# Fitting a nanobody to the sheet of an ACT domain

An exposed β-sheet poses an awkward chemical problem. It is fairly flat, and its greasy side chains lie among polar and charged ones, so a binder must cover the former without stranding the latter away from water. The target here, an ACT domain-containing protein from Gudongella, offered such a surface, and the binder was a 113-residue nanobody.

Target sequence: MTKTLHAMVKNGPESLMRITGLMKRRGCEVKSLRLELDEDSSMSTLVITLGANDDEMDNIIMQMRRFQDVFQLIEKYN

Starting nanobody: EVQLVESGGGVVQPGGSLRLSCVASRILDPYSFLAWYRQTPGNQRDWLATIDSSGNSNYADSVKGRFTVSRDNAKNTVYLQMNSLRPEDTALYYCRDAFNKYWGQGTLVTVSS

Predicted complex (target, then binder):
Amino acid sequence: MTKTLHAMVKNGPESLMRITGLMKRRGCEVKSLRLELDEDSSMSTLVITLGANDDEMDNIIMQMRRFQDVFQLIEKYN
Amino acid sequence: EVQLVESGGGVVQPGGSLRLSCVASRILDPYSFLAWYRQTPGNQRDWLATIDSSGNSNYADSVKGRFTVSRDNAKNTVYLQMNSLRPEDTALYYCRDAFNKYWGQGTLVTVSS
């Protein structure tokens, strides 16, 4: 399945490294990724589109929500 | 484009409370976050709080426990309840969709005795 996630993250580049590391470890397909830093360098917005099977998608989202520097995470419904 | 209009600013004494409003000109994208920021003269805007379409919220450490963000989807409005106000909370307050670059005029909050 394909799902787009919208997130607000702290320390954008470091958060991106952790998130993409998770994707690599799980063999998740990253279809697109966009990170925009804000004027407050500690906060960024991330839009990421993933491909995975249904069970793996749920696990990935749950793990992303547990990252200390992921402040908000919204799933785009298909 | 969506326009967001801030209101509810004013002058309050230290320890006081104030509720700010952020009204959208049209229905917001359900996948967006609304965020509150504040700015003092000569400085960049500081992030304060976010709220998503489901009502989940997060706060900067400087305001956690004193400020509460809430959302009324029927009114297309987000609120910032500010309690235990301090002089350092004096600023121009802005509401924005976190994924857009558009800034409104802001609403001024002055905390002084």
């Amino acid at each position: 399945m394909t799902k787009t996630l919208h997130a607000m993250v702290k320390n954008g580049p470091e958060s991106l490294m952790r998130i993409t590391g998770l994707m690599k470890r799980r063999g998740c397909e990253v279809k697109s990724l966009r990170l925009e830093l804000d004027e407050d360098s500690s906060m960024s917005t991330l839009v990421i589109t993933l491909g995975a099977n249904d069970d793996e998608m749920d696990n990935i989202i749950m793990q992303m929500r547990r990252f200390q520097d992921v402040f908000q995470l919204i799933e785009k419904y298909n | 484009e969506v326009q967001l209009v801030e209101s509810g600013g004013g002058v309050v004494q230290p320890g006081g409370s104030l509720r700010l409003s952020c009204v959208a000109s049209r229905i917001l994208d359900p996948y967006s976050f609304l965020a509150w920021y504040r700015q003092t003269p000569g400085n960049q805007r500081d992030w304060l709080a976010t709220i998503d379409s489901s009502g989940n919220s997060n706060y900067a450490d400087s305001v956690k426990g004193r400020f509460t963000v809430s959302r009324d989807n029927a009114k297309n409005t987000v609120y910032l309840q500010m309690n235990s106000l301090r002089p350092e909370d004096t600023a121009l307050y802005y509401c924005r969709d976190a994924f857009n670059k558009y800034w409104g005029q802001g609403t001024l909050v002055t905390v002084s005795s």

All structures and effects were obtained by computation, and none by experiment. Residues are numbered sequentially along each chain, without an antibody numbering scheme. Each trial altered the template, meaning the best design so far. The first template was the starting nanobody, which had no reliably modelled position on the target.

Trial 1. Thr50→Tyr, in the binder's CDR2, had a predicted consequence for complex formation: a loss. It replaced a small, branched side chain with a bulky phenol. Neither version settled convincingly on the target, so no contact could explain the result, and Thr50 stayed.

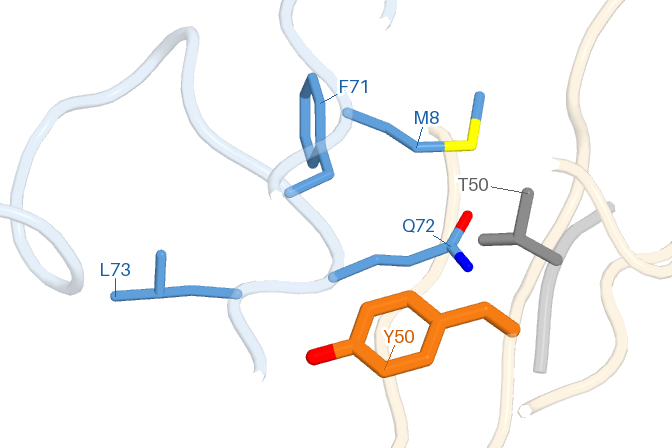
Thr50→Tyr with target Met8, Phe71, Gln72 and Leu73; close-ups show the old side chain in gray, the new one in orange and target residues in blue. The close-ups each come from a single predicted structure, whose polar contacts are dashed; some don't hold up in repeat predictions, and the text doesn't count them.

Trial 2. Asp52→Leu, also in CDR2, was predicted to make the nanobody bind worse. Leucine has a similar shape to aspartate but no charge and no hydrogen-bonding side chain. The placement remained uncertain, leaving the cause open, and the template kept Asp52.

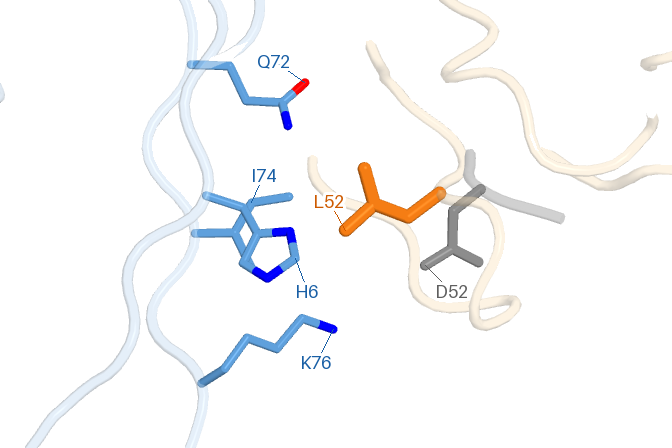
Asp52→Leu with target His6, Gln72, Ile74 and Lys76, the old binder overlaid on the new pose.

Trial 3. Adding Tyr31→Phe/Phe99→Tyr was expected to weaken binding. The pair removed a hydroxyl from a CDR1 ring and added one to a CDR3 ring. No dependable complex emerged and the two effects could not be separated. Both were dropped.

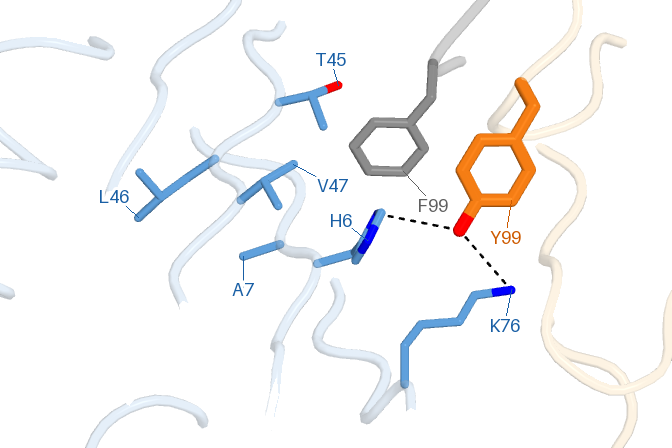
Phe99→Tyr with target His6, Ala7, Thr45, Leu46, Val47 and Lys76.

Trial 4. With Thr50→Ile/Asn58→Asp, the modelled binder held the target less avidly. CDR2 lost a hydroxyl and acquired a negative charge, but there was still no trustworthy interface in which to judge either change. The template was unchanged.

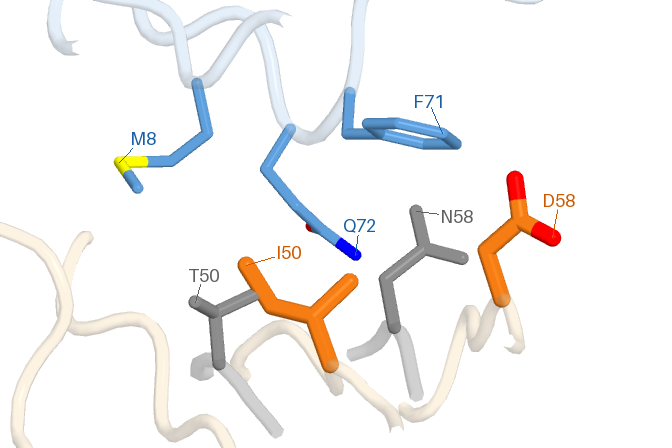
Thr50→Ile/Asn58→Asp with target Met8, Phe71 and Gln72.

Trial 5. For Asp52→Gln/Ser57→Gln, the computed effect on complex formation was a loss. Two short CDR2 side chains became longer, neutral amides. With the binding geometry unresolved before and after, neither could be singled out, and neither was kept.

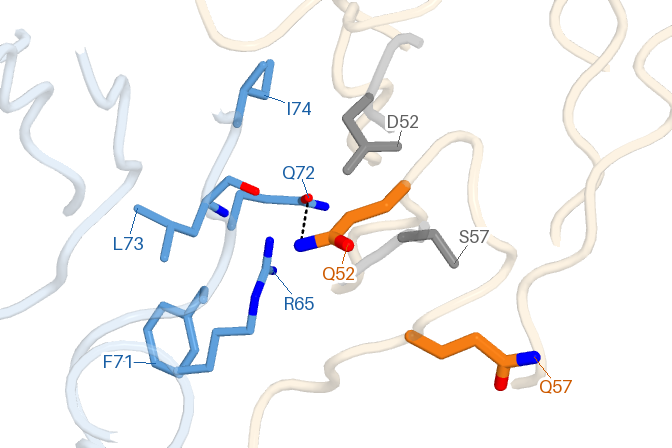
Asp52→Gln/Ser57→Gln with target Arg65, Phe71, Gln72, Leu73 and Ile74.

Trial 6. Phe33→Arg, in CDR1, made for a worse binder in the prediction. A rigid hydrophobic ring gave way to a flexible cation, which is generally costly to bury. That was only a possible explanation, since neither design docked reliably. Phe33 remained.

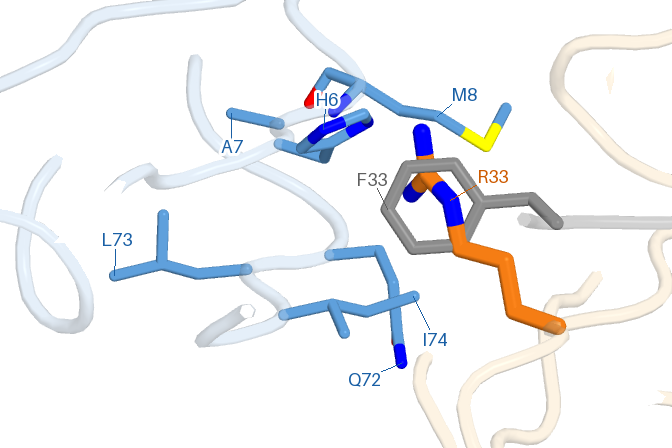
Phe33→Arg with target His6, Ala7, Met8, Gln72, Leu73 and Ile74.

Trial 7. Introducing Asn56→Ser into CDR2 was expected to leave binding about the same. This variant did take up a defined position, with a backbone hydrogen bond between Ser56 and the target's Gln72. The contact came with no clear advantage, so Asn56 was retained.

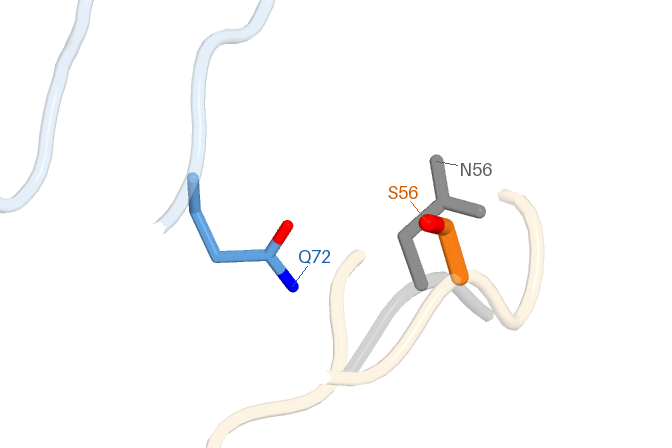
Asn56→Ser with target Gln72.

Trial 8. With Pro30→Asp/Ser57→Val, the nanobody was predicted to bind more avidly. Unlike the template, it had a credible pose, yet Asp30 in CDR1 made no lasting contact and Val57 in CDR2 only grazed target Gln72. Direct contacts therefore explained little. Removing a proline or adding a strand-favoring valine may have changed how the loops sat. The pair became the new template.

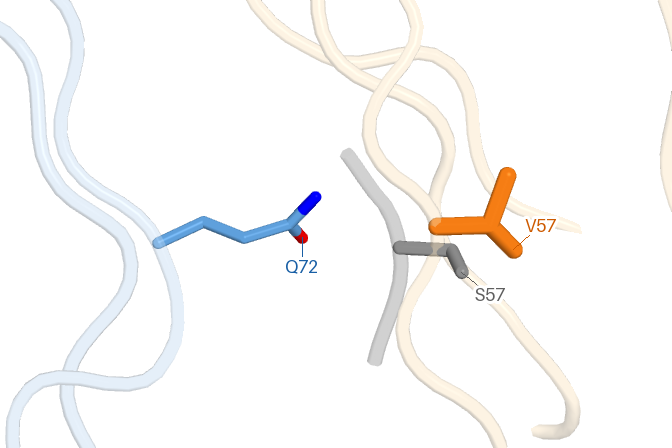
Ser57→Val with target Gln72.

Trial 9. Phe99→Val, in CDR3, brought a computed gain in complex formation. The ring had rested on the target's His6, Thr45 and Val47. Valine kept only the His6 packing but added a backbone hydrogen bond to target Arg34, suggesting that a compact side chain let the loop sit better against the sheet.

The binder's framework contacts shifted too. Tyr37 and Gln44 now packed against target Asp38 and Glu39, respectively, although Asp46 came near the like-charged target Asp40. Binder Arg45 lost its salt bridge and Trp103 its hydrogen bond to that same aspartate, and Asn58 lost a hydrogen bond to the backbone of target Phe71. Val99 was carried forward.

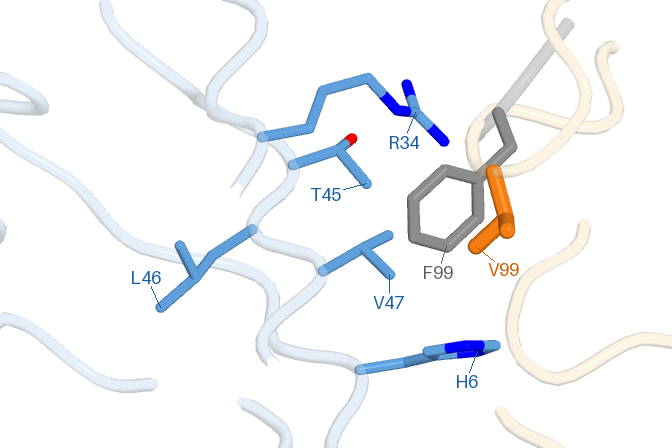
Phe99→Val with target His6, Arg34, Thr45, Leu46 and Val47.

Trial 10. Phe33→Leu was predicted to make the nanobody bind far worse. In the template, this CDR1 ring lay across the target's His6, Ala7, Met8, Gln72 and Ile74. With leucine, the complex no longer had a reliable arrangement. Hydrophobicity alone was apparently not enough, and the patch seemed to need a broad, flat side chain. Phe33 stayed.

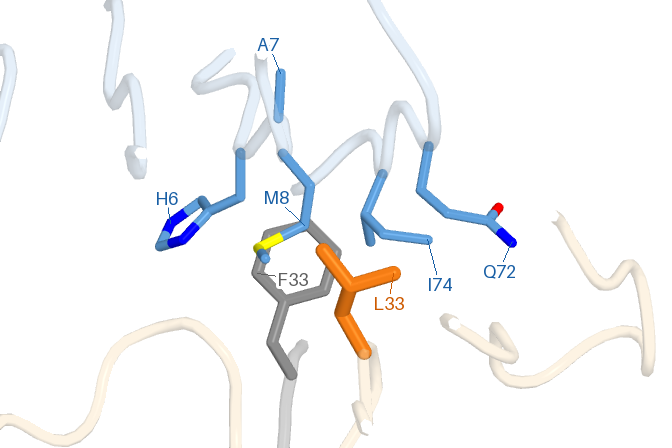
Phe33→Leu with target His6, Ala7, Met8, Gln72 and Ile74.

Trial 11. Adding Ser54→Arg/Lys101→Gln was expected to tighten binding. In CDR2, Ser54 had only brushed target Ile74, whereas the longer arginine packed against it. In CDR3, Lys101 had packed on target Glu36 while sitting near the positive Arg34; glutamine preserved the packing without the charge conflict. Either change could have supplied the benefit, and both entered the template.

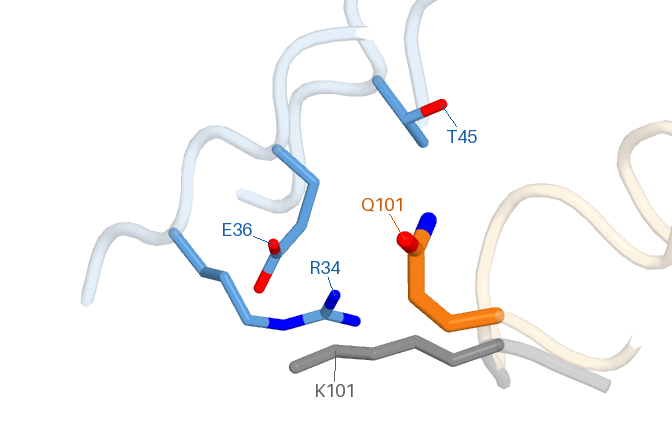
Lys101→Gln with target Arg34, Glu36 and Thr45.

Trial 12. With Val99→Gln, the modelled binder held the target far less avidly. Glutamine hydrogen-bonded to target His6 and packed on Thr45, and binder Gln101 gained a hydrogen bond to target Glu36. However, valine's packing on His6 and backbone bond to Arg34 disappeared. Binder Ser32 also came off target Ile74, and Gln44 lost its packing and hydrogen bond with target Glu39. The longer side chain probably disturbed how the whole binder sat, and Val99 was kept.

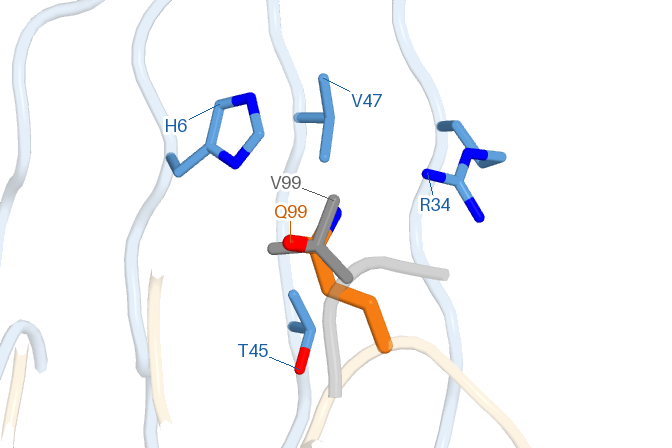
Val99→Gln with target His6, Arg34, Thr45 and Val47.

Trial 13. For Asp29→Thr, in CDR1, the predicted effect on complex formation was a large loss. Asp29 had made only glancing contact with target Lys76, yet the threonine variant could not be placed with confidence. So faint a contact did not account for this. Aspartate may have supported the loop's shape or attracted the lysine from a distance, and it stayed.

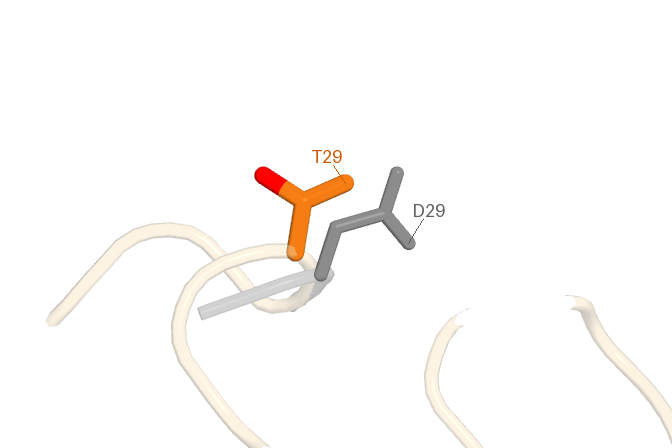
Asp29→Thr, with no target residue near enough to be drawn.

Trial 14. Asp29→Phe made for a far worse binder in the prediction. The light touch on target Lys76 again gave way to an unresolved complex. A small polar residue and a large aromatic one had now fared alike, which pointed to something particular to aspartate, perhaps its charge. The template was unchanged.

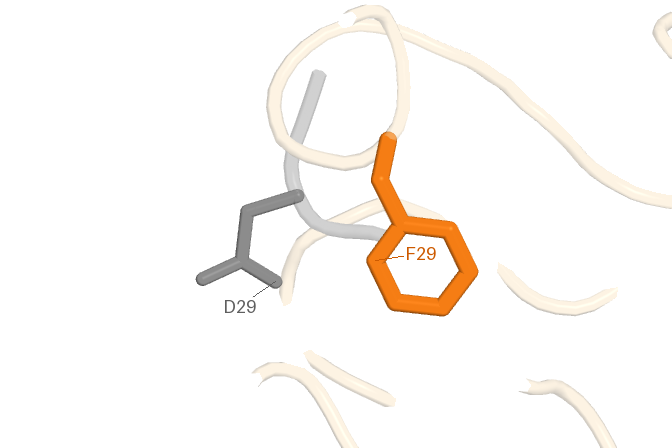
Asp29→Phe, with no target residue within drawing range.

Trial 15. Introducing Ala98→Asn into CDR3 was expected to strengthen binding. Alanine had skimmed target Met8 and Thr45, and asparagine extended that light contact to Arg34 and Glu36. The clearer changes lay nearby: binder Arg96 switched its salt bridge from target Asp38 to Glu36, and Gln101 gained a hydrogen bond to Glu36, while Gln44 lost its bond to the backbone of target Glu39. Asparagine may have helped indirectly, by organizing polar partners around Glu36. It joined the template.

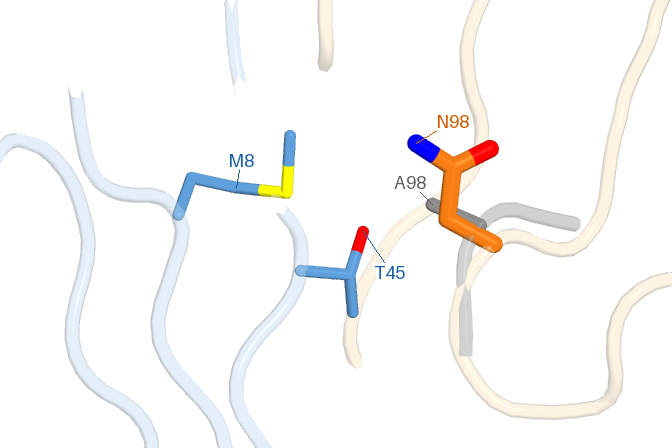
Ala98→Asn with target Met8 and Thr45.

Trial 16. With Val99→Phe, which restored the original residue, the nanobody was predicted to bind far less avidly. The ring packed on target His6 and Val47, and binder Arg96 regained its salt bridge to target Asp38, but the backbone bond to target Arg34 was gone. Binder Ser32 left target Ile74, and Gln44 lost its packing and Arg45 its backbone bond with target Glu39. As with glutamine, extra length at position 99 appeared to cost contacts across the interface. Val99 remained.

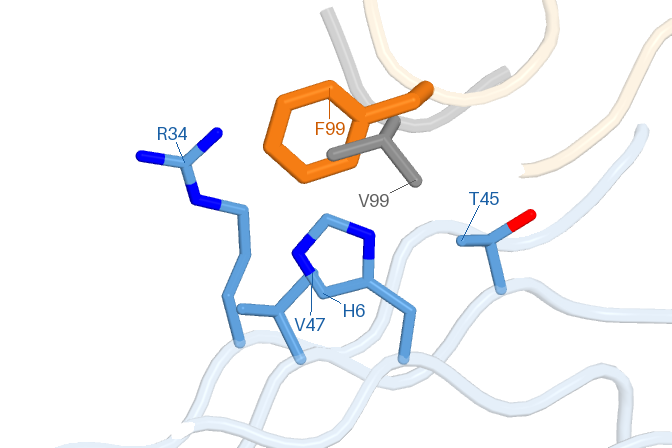
Val99→Phe with target His6, Arg34, Thr45 and Val47.

Trial 17. Phe33→His/Asn56→Thr produced a large computed loss in complex formation. Phe33 had covered the target patch around His6, Met8 and Ile74, and Asn56 had made a backbone hydrogen bond to target Gln72. The variant had no dependable pose. Histidine's smaller, more polar ring was a plausible cause given the leucine result, but threonine could also have contributed. Neither was kept.

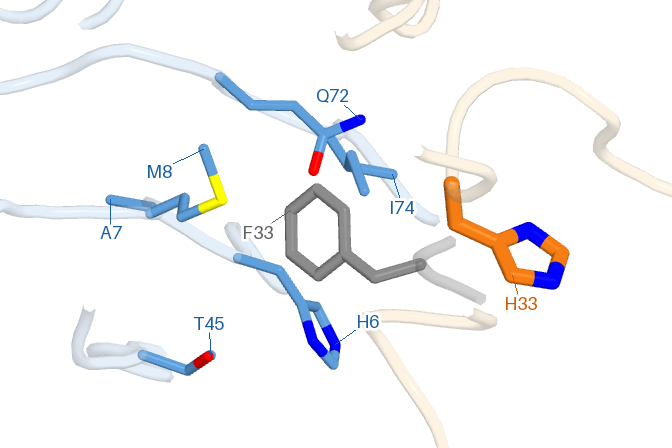
Phe33→His with target His6, Ala7, Met8, Thr45, Gln72 and Ile74.

The best design overall came from trial 15 and carried Pro30→Asp/Ser54→Arg/Ser57→Val/Ala98→Asn/Phe99→Val/Lys101→Gln. It had a confidently modelled interface and was predicted to bind far better than the starting nanobody.

Final nanobody: EVQLVESGGGVVQPGGSLRLSCVASRILDDYSFLAWYRQTPGNQRDWLATIDSRGNVNYADSVKGRFTVSRDNAKNTVYLQMNSLRPEDTALYYCRDNVNQYWGQGTLVTVSS

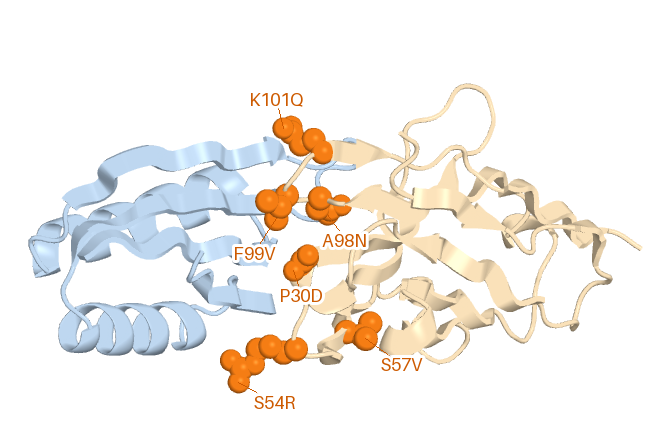
The whole final complex, with the target in pale blue, the binder in pale orange and the side chains that differ from the start as orange spheres.

For this target, the predictions favored a broad, nonpolar ring over the patch formed by His6, Ala7, Met8, Gln72 and Ile74. Binder Phe33 supplied it, and small polar residues lined the rim: Ser32 hydrogen-bonded to target His6, while Thr50, Asp52 and Asn56 bonded to target Gln72. Binder Arg54 added packing on target Ile74, though it lay near the like-charged Arg65.

In CDR3, the models preferred a compact valine at position 99, packed on target His6 with a backbone bond to Arg34. They also favored Asn98 alongside partners for target Glu36, namely a salt bridge from Arg96 and a hydrogen bond from the neutral Gln101. The framework engaged the target's acidic loop, Asp38 to Asp40, through Tyr37, Gln44, Arg45 and Trp47, with binder Asp46 left as a possible source of repulsion.

The predictions argued against smaller or more polar replacements for Phe33, longer side chains at position 99 and, more tentatively, a positive charge beside target Arg34. They also favored keeping binder Asp29, which mattered far more than its faint contact suggested.